The target is 8-oxo-dGTP diphosphatase from Paenibacillus sp. BC26.

Target sequence: MERTSDATGCTIFDEFGRILLVHHTYGKKKWAIPGGVVESGESSWEAAVRECREEIKIEVTDLSLSGVYFLSHRDAYVFIFRANEFSGIPTPDGKEINEYAILI

Starting minibinder: QVYTLKELAKMLAGIKKEFAENDSDEKKMEKIMKKLFKFIVDLVAYLIEEEEEEEEEEEDEEDEEEVSILREIKQSLVEIVIVYLYFN

Backbone model:
Amino acid sequence: MERTSDATGCTIFDEFGRILLVHHTYGKKKWAIPGGVVESGESSWEAAVRECREEIKIEVTDLSLSGVYFLSHRDAYVFIFRANEFSGIPTPDGKEINEYAILI
Amino acid sequence: QVYTLKELAKMLAGIKKEFAENDSDEKKMEKIMKKLFKFIVDLVAYLIEEEEEEEEEEEDEEDEEEVSILREIKQSLVEIVIVYLYFN
């Protein structure tokens, strides 16, 4: 069965309810939630945790599935999680992500 | 007409479901956004009436539940916006 790669993303809210966004250094250089492509051999949960660790050095220790969205034109799913518990200080990796912001 | 907070939460869950099942049909997306706008109006009406009905009751389990529902509503709205921008 051939499909495009599924993607994942993780919403991280601080104690004031503000969302963490990251700024990509490539492509259209968009602000987005931490996330990326789900790789072969990992679940979307594992991908969400891995991407947060890789992109901004945040360890997500408890998460829940917030929504699943089907991209009909790409025949792929996007899994959106919510970090219920996490640790670390947001630190962009300096390669794919050059900045972070906390927005209301 | 003013809805309860639980009714508002159910309305938003329905809108989120419609958004998740959308396949990029522009007319369907416009209808979904109109529903979201009306939802925001109804939420504001709830908040205004809540403030006008000041009660002397102490904080209790209902107050904690209300805060929890409001937080979920905010997080769902933010998620819908983020996903909409990602897809468009």

All structures and binding outcomes here were predicted computationally, and none was measured.

## Trial 1

The binder received Gln1Ser and Glu79Gln. Gln1 had no steady target contact, while Glu79, on helix 3, hydrogen-bonded to target Ser66 and Tyr69 and packed against both and Ile80. Computed binding went down, and the variant could not be placed reliably. Neutralizing Glu79 was the likelier cause, since a carboxylate accepts hydrogen bonds from hydroxyls well.

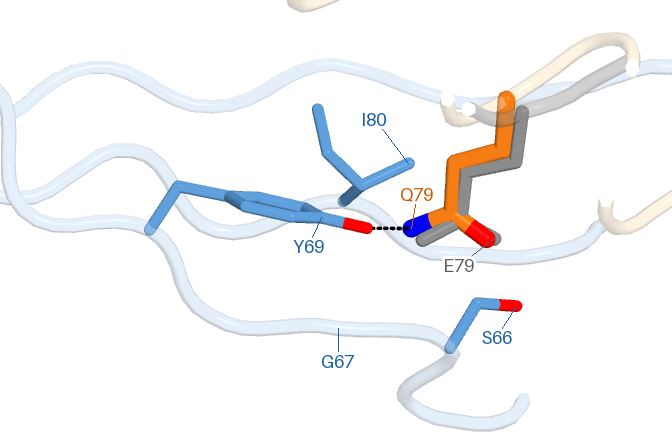
Glu79Gln, with the old side chain gray, the new one orange, and target Ser66, Gly67, Tyr69 and Ile80 blue. Throughout, dashed lines are the polar contacts of just the one model drawn; the text goes by what most predictions agree on, which may be fewer bonds.

## Trial 2

Glu79Met came with Val83Leu, one turn along, where the valine rested on target Tyr69 and Ile80. Predicted affinity was lower, with no trustworthy pose. Methionine could not reproduce the glutamate's hydrogen bonds, though the larger leucine may also have mattered.

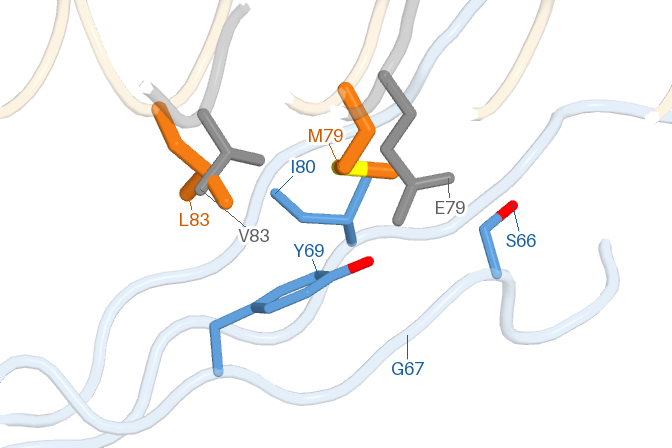
Glu79Met and Val83Leu near target Ser66, Tyr69 and Ile80.

## Trial 3

Ser24Asn changed a binder loop residue that only grazed target His73. Computed binding went up, making this the working design. Asn24 packed on and hydrogen-bonded to target Ser72, probably thanks to its longer reach. Binder Lys74 also gained packing on target Phe13, and binder Gln75 switched a hydrogen bond from target Arg82 to Thr11.

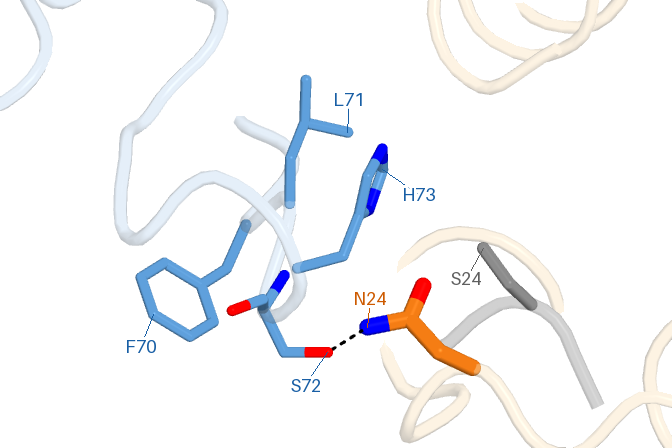
Ser24Asn beside target Phe70, Leu71, Ser72 and His73.

## Trial 4

Phe19His and Ala20Asn replaced helix 1 residues that both packed on target Tyr69. Predicted affinity fell sharply, and no dependable pose emerged. Polar side chains probably made a poorer cover for the tyrosine ring.

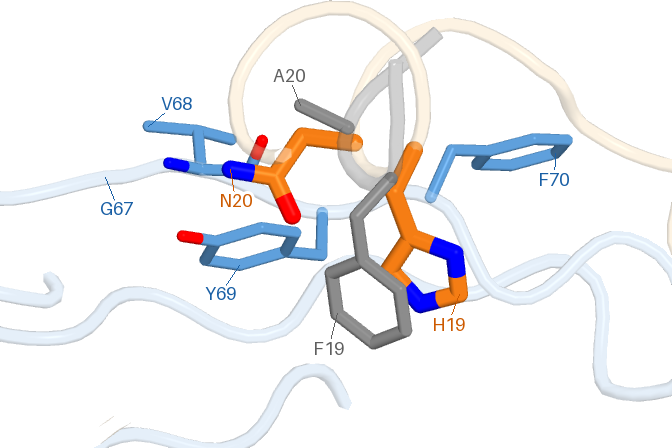
Phe19His and Ala20Asn, laid onto the earlier pose, near target Val68, Tyr69 and Phe70.

## Trial 5

Glu59Ser, Val78Ala and Ile82Phe came together. In the binder, loop residue Glu59 had no steady contact, while on helix 3 Val78 touched target Ile19 and Ile82 touched target Ala32 and Ile33. Predicted affinity was higher, and all three joined the working design.

Phe82 spread across target Thr8, Gly9, Ile33, Gly35, Val78 and Ile80, whereas Ala78 made only faint contact and Ser59 stayed clear. The ring plausibly filled space that the target's glycines left open, but its effect was not isolated. Binder Asp23 also gained hydrogen bonds to target Ser72, while binder Lys16 lost its own to target Ser66.

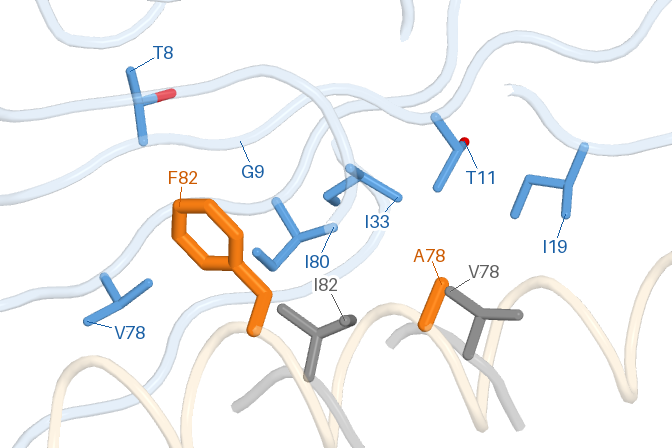
Ile82Phe and Val78Ala among target Thr8, Gly9, Ile19, Ile33, Val78 and Ile80.

## Trial 6

Phe19Trp, Asp23Glu and Glu79Phe enlarged the binder residues packing on target Tyr69, bonding to Ser72, and bonding to Ser66 and Tyr69, respectively. A large drop in computed binding followed, with no reliable placement. A bulky ring between the target's hydroxyls was one suspect among the three.

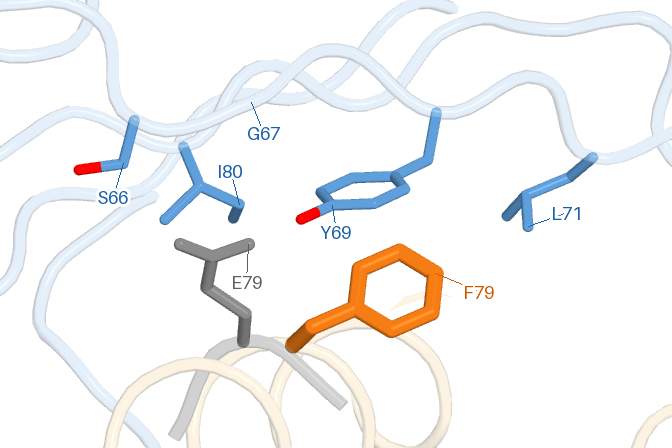
Glu79Phe near target Ser66, Tyr69, Leu71 and Ile80.

## Trial 7

Lys74Phe and Phe82Val altered helix 3. Lys74 had packed on target Phe13 and hydrogen-bonded to the backbone of Gly17 and Ile104, and Phe82 had covered the patch around target Ile33. Computed binding went down. The pose shifted, Phe74 held no steady contact, and Val82 reached only Ile33. Either loss could have explained the result.

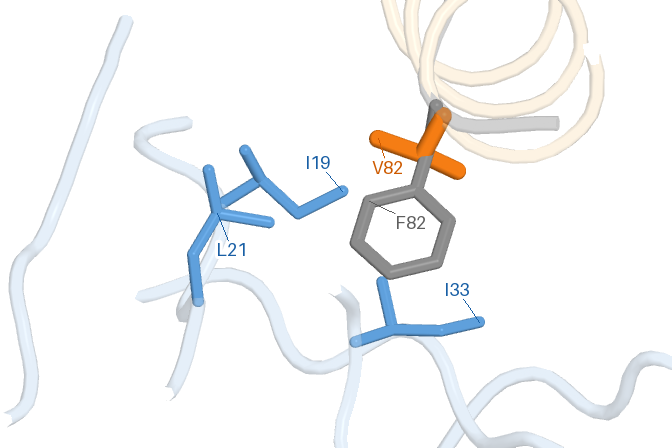
Phe82Val, with the old binder laid onto the new pose, near target Ile19, Leu21 and Ile33.

## Trial 8

Glu79Asn alone shortened and neutralized the binder's link to target Ser66 and Tyr69. Predicted affinity was lower. Asn79 kept those hydrogen bonds, but binder Ala20 left target Tyr69 and binder Asp23 lost its bonds to target Ser72. Asparagine may have satisfied the same partners only at a cost to the fit elsewhere.

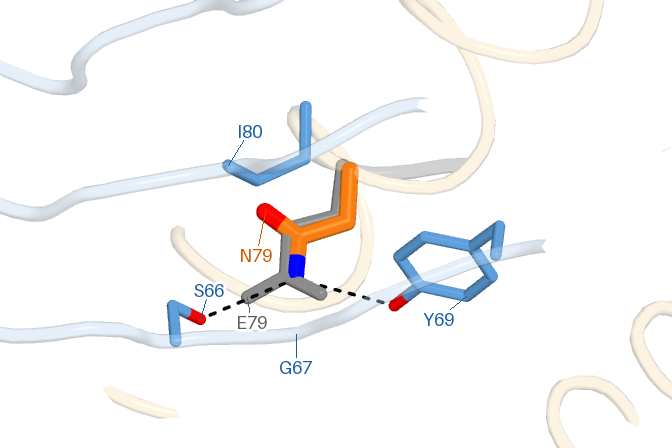
Glu79Asn with target Ser66, Tyr69 and Ile80.

## Trial 9

Phe19Trp, at the contact with target Tyr69, was paired with Glu72Gln, where the glutamate formed a salt bridge with target Arg82. The pair lowered computed binding. Trp19 still packed on Tyr69, but Gln72 had no steady partner, suggesting that the lost salt bridge mattered.

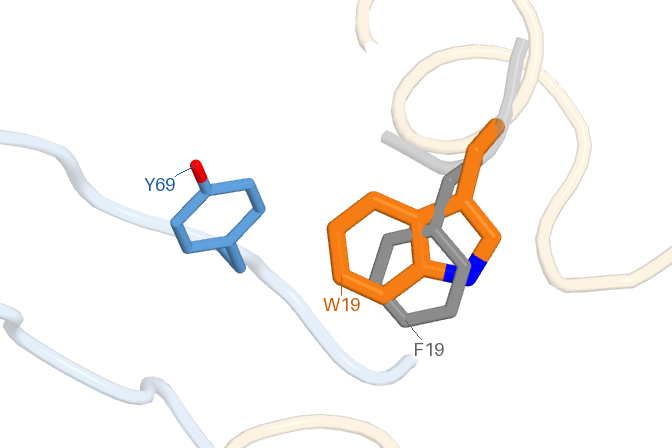
Phe19Trp beside target Tyr69.

## Trial 10

Lys74Pro, Glu79Leu and Asn88Gln were combined. Lys74 bonded to the target backbone at Gly17 and Ile104, Glu79 to target Ser66 and Tyr69, and the backbone of Asn88 to target Lys28. Predicted affinity was much lower, and the pose was uncertain. Proline may have distorted helix 3, and leucine offered the hydroxyls no partner.

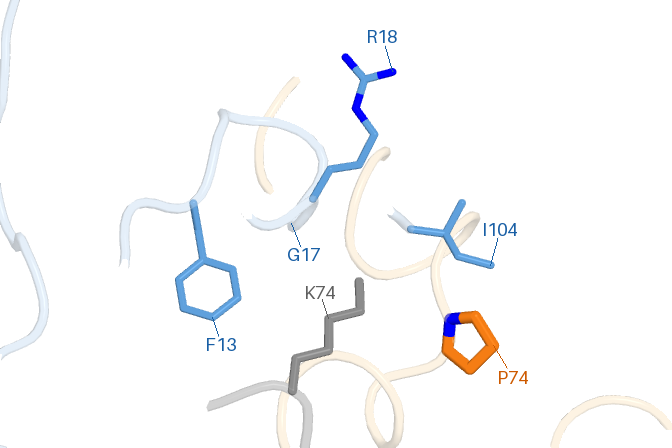
Lys74Pro, laid onto the earlier pose, near target Phe13, Gly17 and Ile104.

## Trial 11

The mutations were Ala20Lys, Gln75Asp and Val81Ala. Ala20 packed on target Tyr69, and Val81 brushed target Trp31. Gln75, on helix 3, hydrogen-bonded to target Thr11 and Ser66 and packed on Thr11 and Arg82. Computed binding went down steeply.

Yet Lys20 still packed on Tyr69 and added a bond to the target backbone at Val68, and Asp75 kept its hydrogen bonds. Ala81 lost contact and some packing disappeared, including against Arg82, but the contacts did not explain so large a fall.

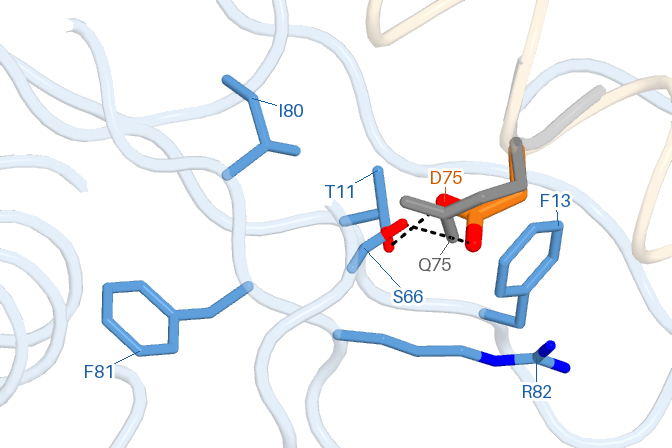
Gln75Asp among target Thr11, Phe13, Ser66 and Arg82.

## Trial 12

Glu72Asp shortened the salt-bridge partner of target Arg82, and Lys74Glu reversed the charge facing the target backbone at Gly17 and Ile104. Predicted affinity came out lower. Asp72 kept the bridge, while Glu74 packed on target Phe13 and Ile104 without the hydrogen bonds. This was probably because glutamate, unlike lysine, cannot donate to backbone carbonyls.

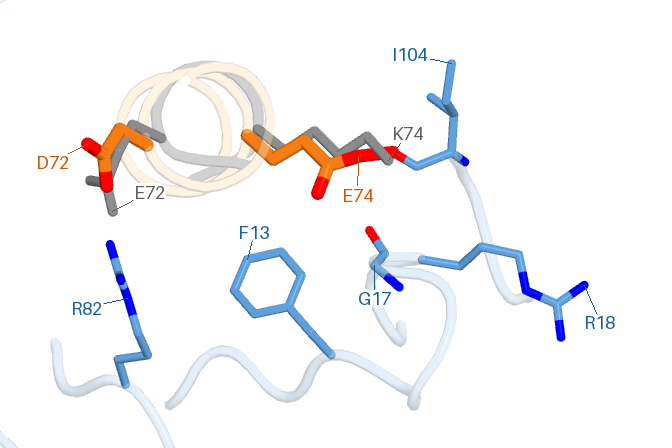
Glu72Asp and Lys74Glu near target Phe13, Gly17, Arg82 and Ile104.

## Trial 13

Asn24Gln, Ala78Leu and Phe87Gln were tried together. Asn24 by now only skimmed target Ser72 and His73, and Ala78 skimmed target Thr11, Ile19 and Ile33. Phe87, ending helix 3, packed on target Leu71 and His73. Computed binding was essentially unchanged, so the working design stayed.

Gln24 remained marginal, Leu78 packed on target Ile19, Leu21 and Ile33, and Gln87 kept only Leu71. Gains and losses may have cancelled.

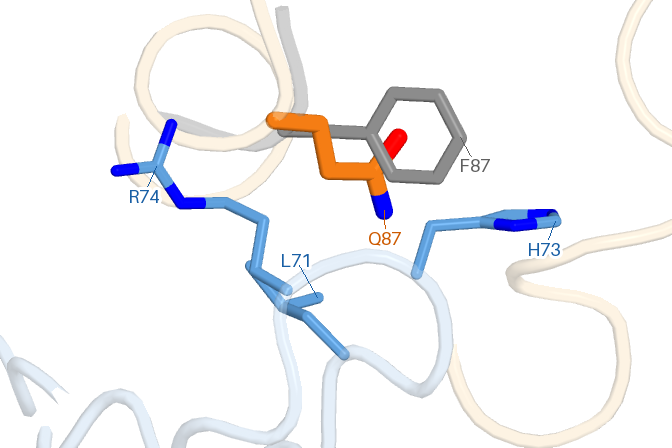
Phe87Gln beside target Leu71, His73 and Arg74.

## Trial 14

Arg71Met, Glu79Thr and Phe87Trp all lay on helix 3. Arg71 packed on target Phe13 and the like-charged Arg82, Glu79 bonded to target Ser66 and Tyr69, and Phe87 rested on target Leu71 and His73. Predicted affinity held about level, and the mutations were not kept.

Met71 packed on target Phe13 and Gly17, and Trp87 preserved the old contacts. Thr79 packed on target Tyr69 and Ile80 without hydrogen bonds, so those bonds were not indispensable here. Relief of charge repulsion may have offset their loss.

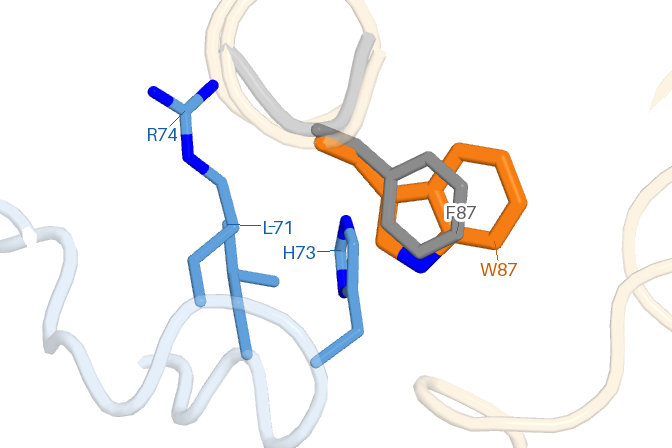
Phe87Trp beside target Leu71, His73 and Arg74.

## Trial 15

Ala20Phe, Asp23Asn and Val83Leu changed the binder's contacts with target Tyr69, with Ser72, and with Tyr69, Val78 and Ile80, respectively. Down went computed binding. Asn23 still bonded to Ser72, but Leu83 traded target Ile80 for Leu71. Phe20 packed on Tyr69 while binder Phe19 lost that contact, suggesting crowding.

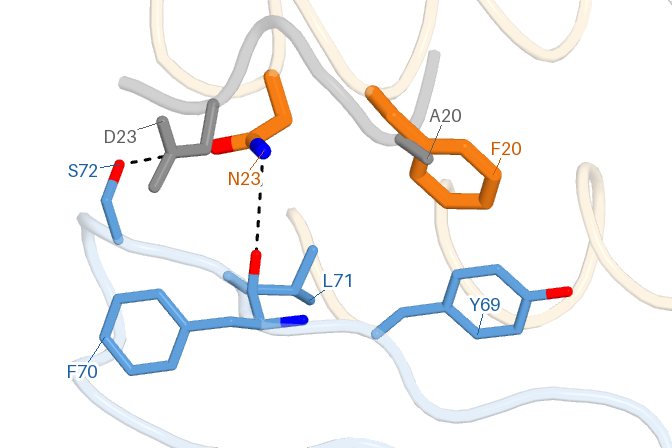
Asp23Asn and Ala20Phe along target Tyr69, Phe70, Leu71 and Ser72.

## Trial 16

Glu79Asn, facing target Ser66 and Tyr69, returned alongside Phe82Met in the patch around target Ile33. The variant had lower predicted affinity. Asn79 again kept its hydrogen bonds, while Met82 held target Ile33, Gly35 and Ile80 but missed Thr8, Gly9 and Val78. Since Glu79Asn had lowered computed binding by itself, methionine's share was unclear.

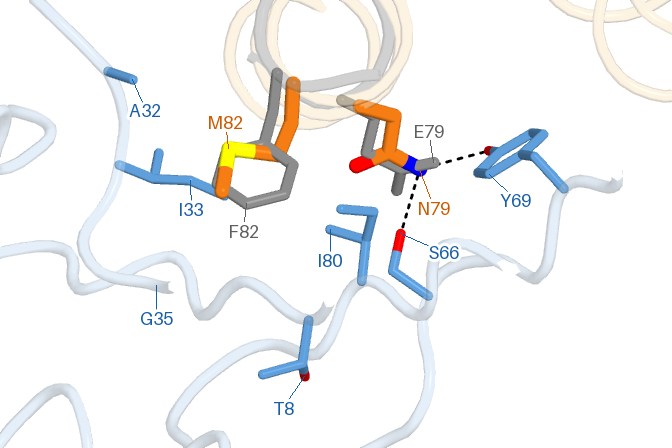
Phe82Met and Glu79Asn near target Ile33, Gly35, Ser66, Tyr69 and Ile80.

## Trial 17

Asp23Val replaced the loop residue bonding to target Ser72, and Arg71Lys replaced the one against target Phe13 and Arg82. Computed binding went up, and both entered the working design.

Val23 packed on target Leu71, while binder Asn24 bonded to the backbone of target Phe70 and Ser72. Lys71 packed on target Phe13 and Gly17, still near Arg82. The loop may have benefited from pairing nonpolar packing with hydrogen bonds, though neither mutation was tested alone.

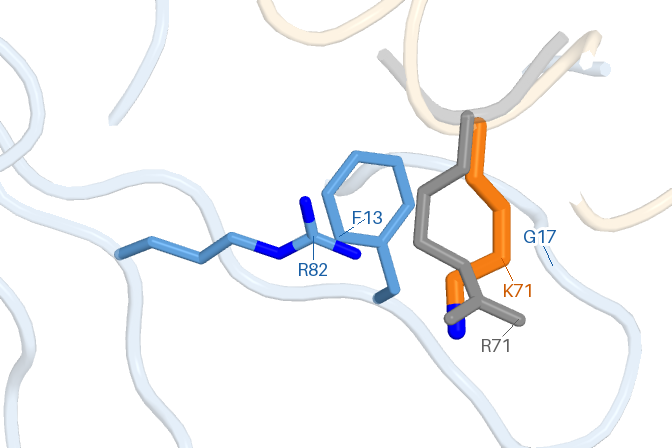
Arg71Lys with target Phe13, Gly17 and Arg82.

## What the predictions favor

The trial 17 design was best overall, with a confidently modelled interface and far higher predicted affinity than the start. It carried Asp23Val, Ser24Asn, Glu59Ser, Arg71Lys, Val78Ala and Ile82Phe.

Final sequence: QVYTLKELAKMLAGIKKEFAENVNDEKKMEKIMKKLFKFIVDLVAYLIEEEEEEEEEESDEEDEEEVSILKEIKQSLAEIVFVYLYFN

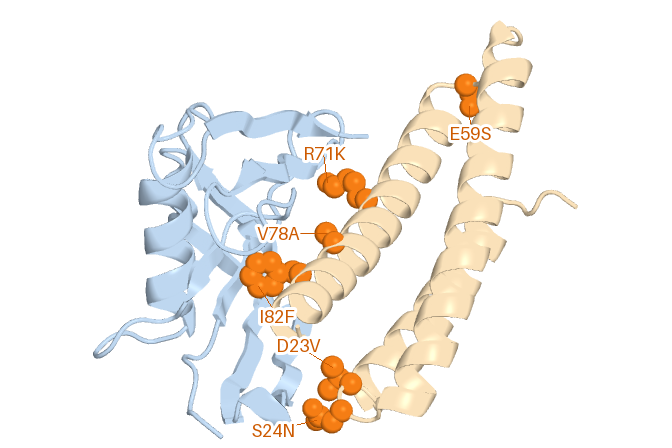
The final complex, with the target pale blue, the binder pale orange, and side chains that differ from the start as orange spheres.

The predictions favored a helix 3 that combined nonpolar packing with well-placed polar groups. Binder Phe82 supplied a broad ring over target Gly9, Ile33 and Gly35, and Val83 a compact contact with target Tyr69 and Ile80. Binder Tyr86 and Phe87 packed around target Leu71, although position 87 seemed tolerant. Among the polar residues, position 72 suited an acid facing target Arg82, and position 74 a lysine donating to the target backbone. Gln75 bonded to target Thr11 and Ser66, and Glu79 to Ser66 and Tyr69. No replacement at 79 raised computed binding, and only the threonine variant held level.

Outside that helix, the predictions favored Phe19 and a small Ala20 against target Tyr69, a nonpolar Val23 on target Leu71, and Asn24 bonding around target Ser72. They argued against polar or bulkier residues at binder positions 19 and 20, large hydrophobic residues at 79, shrinking Phe82, and giving up the charges at 72 or 74. Most of these lessons came from combined mutations, so they are less certain for any single position.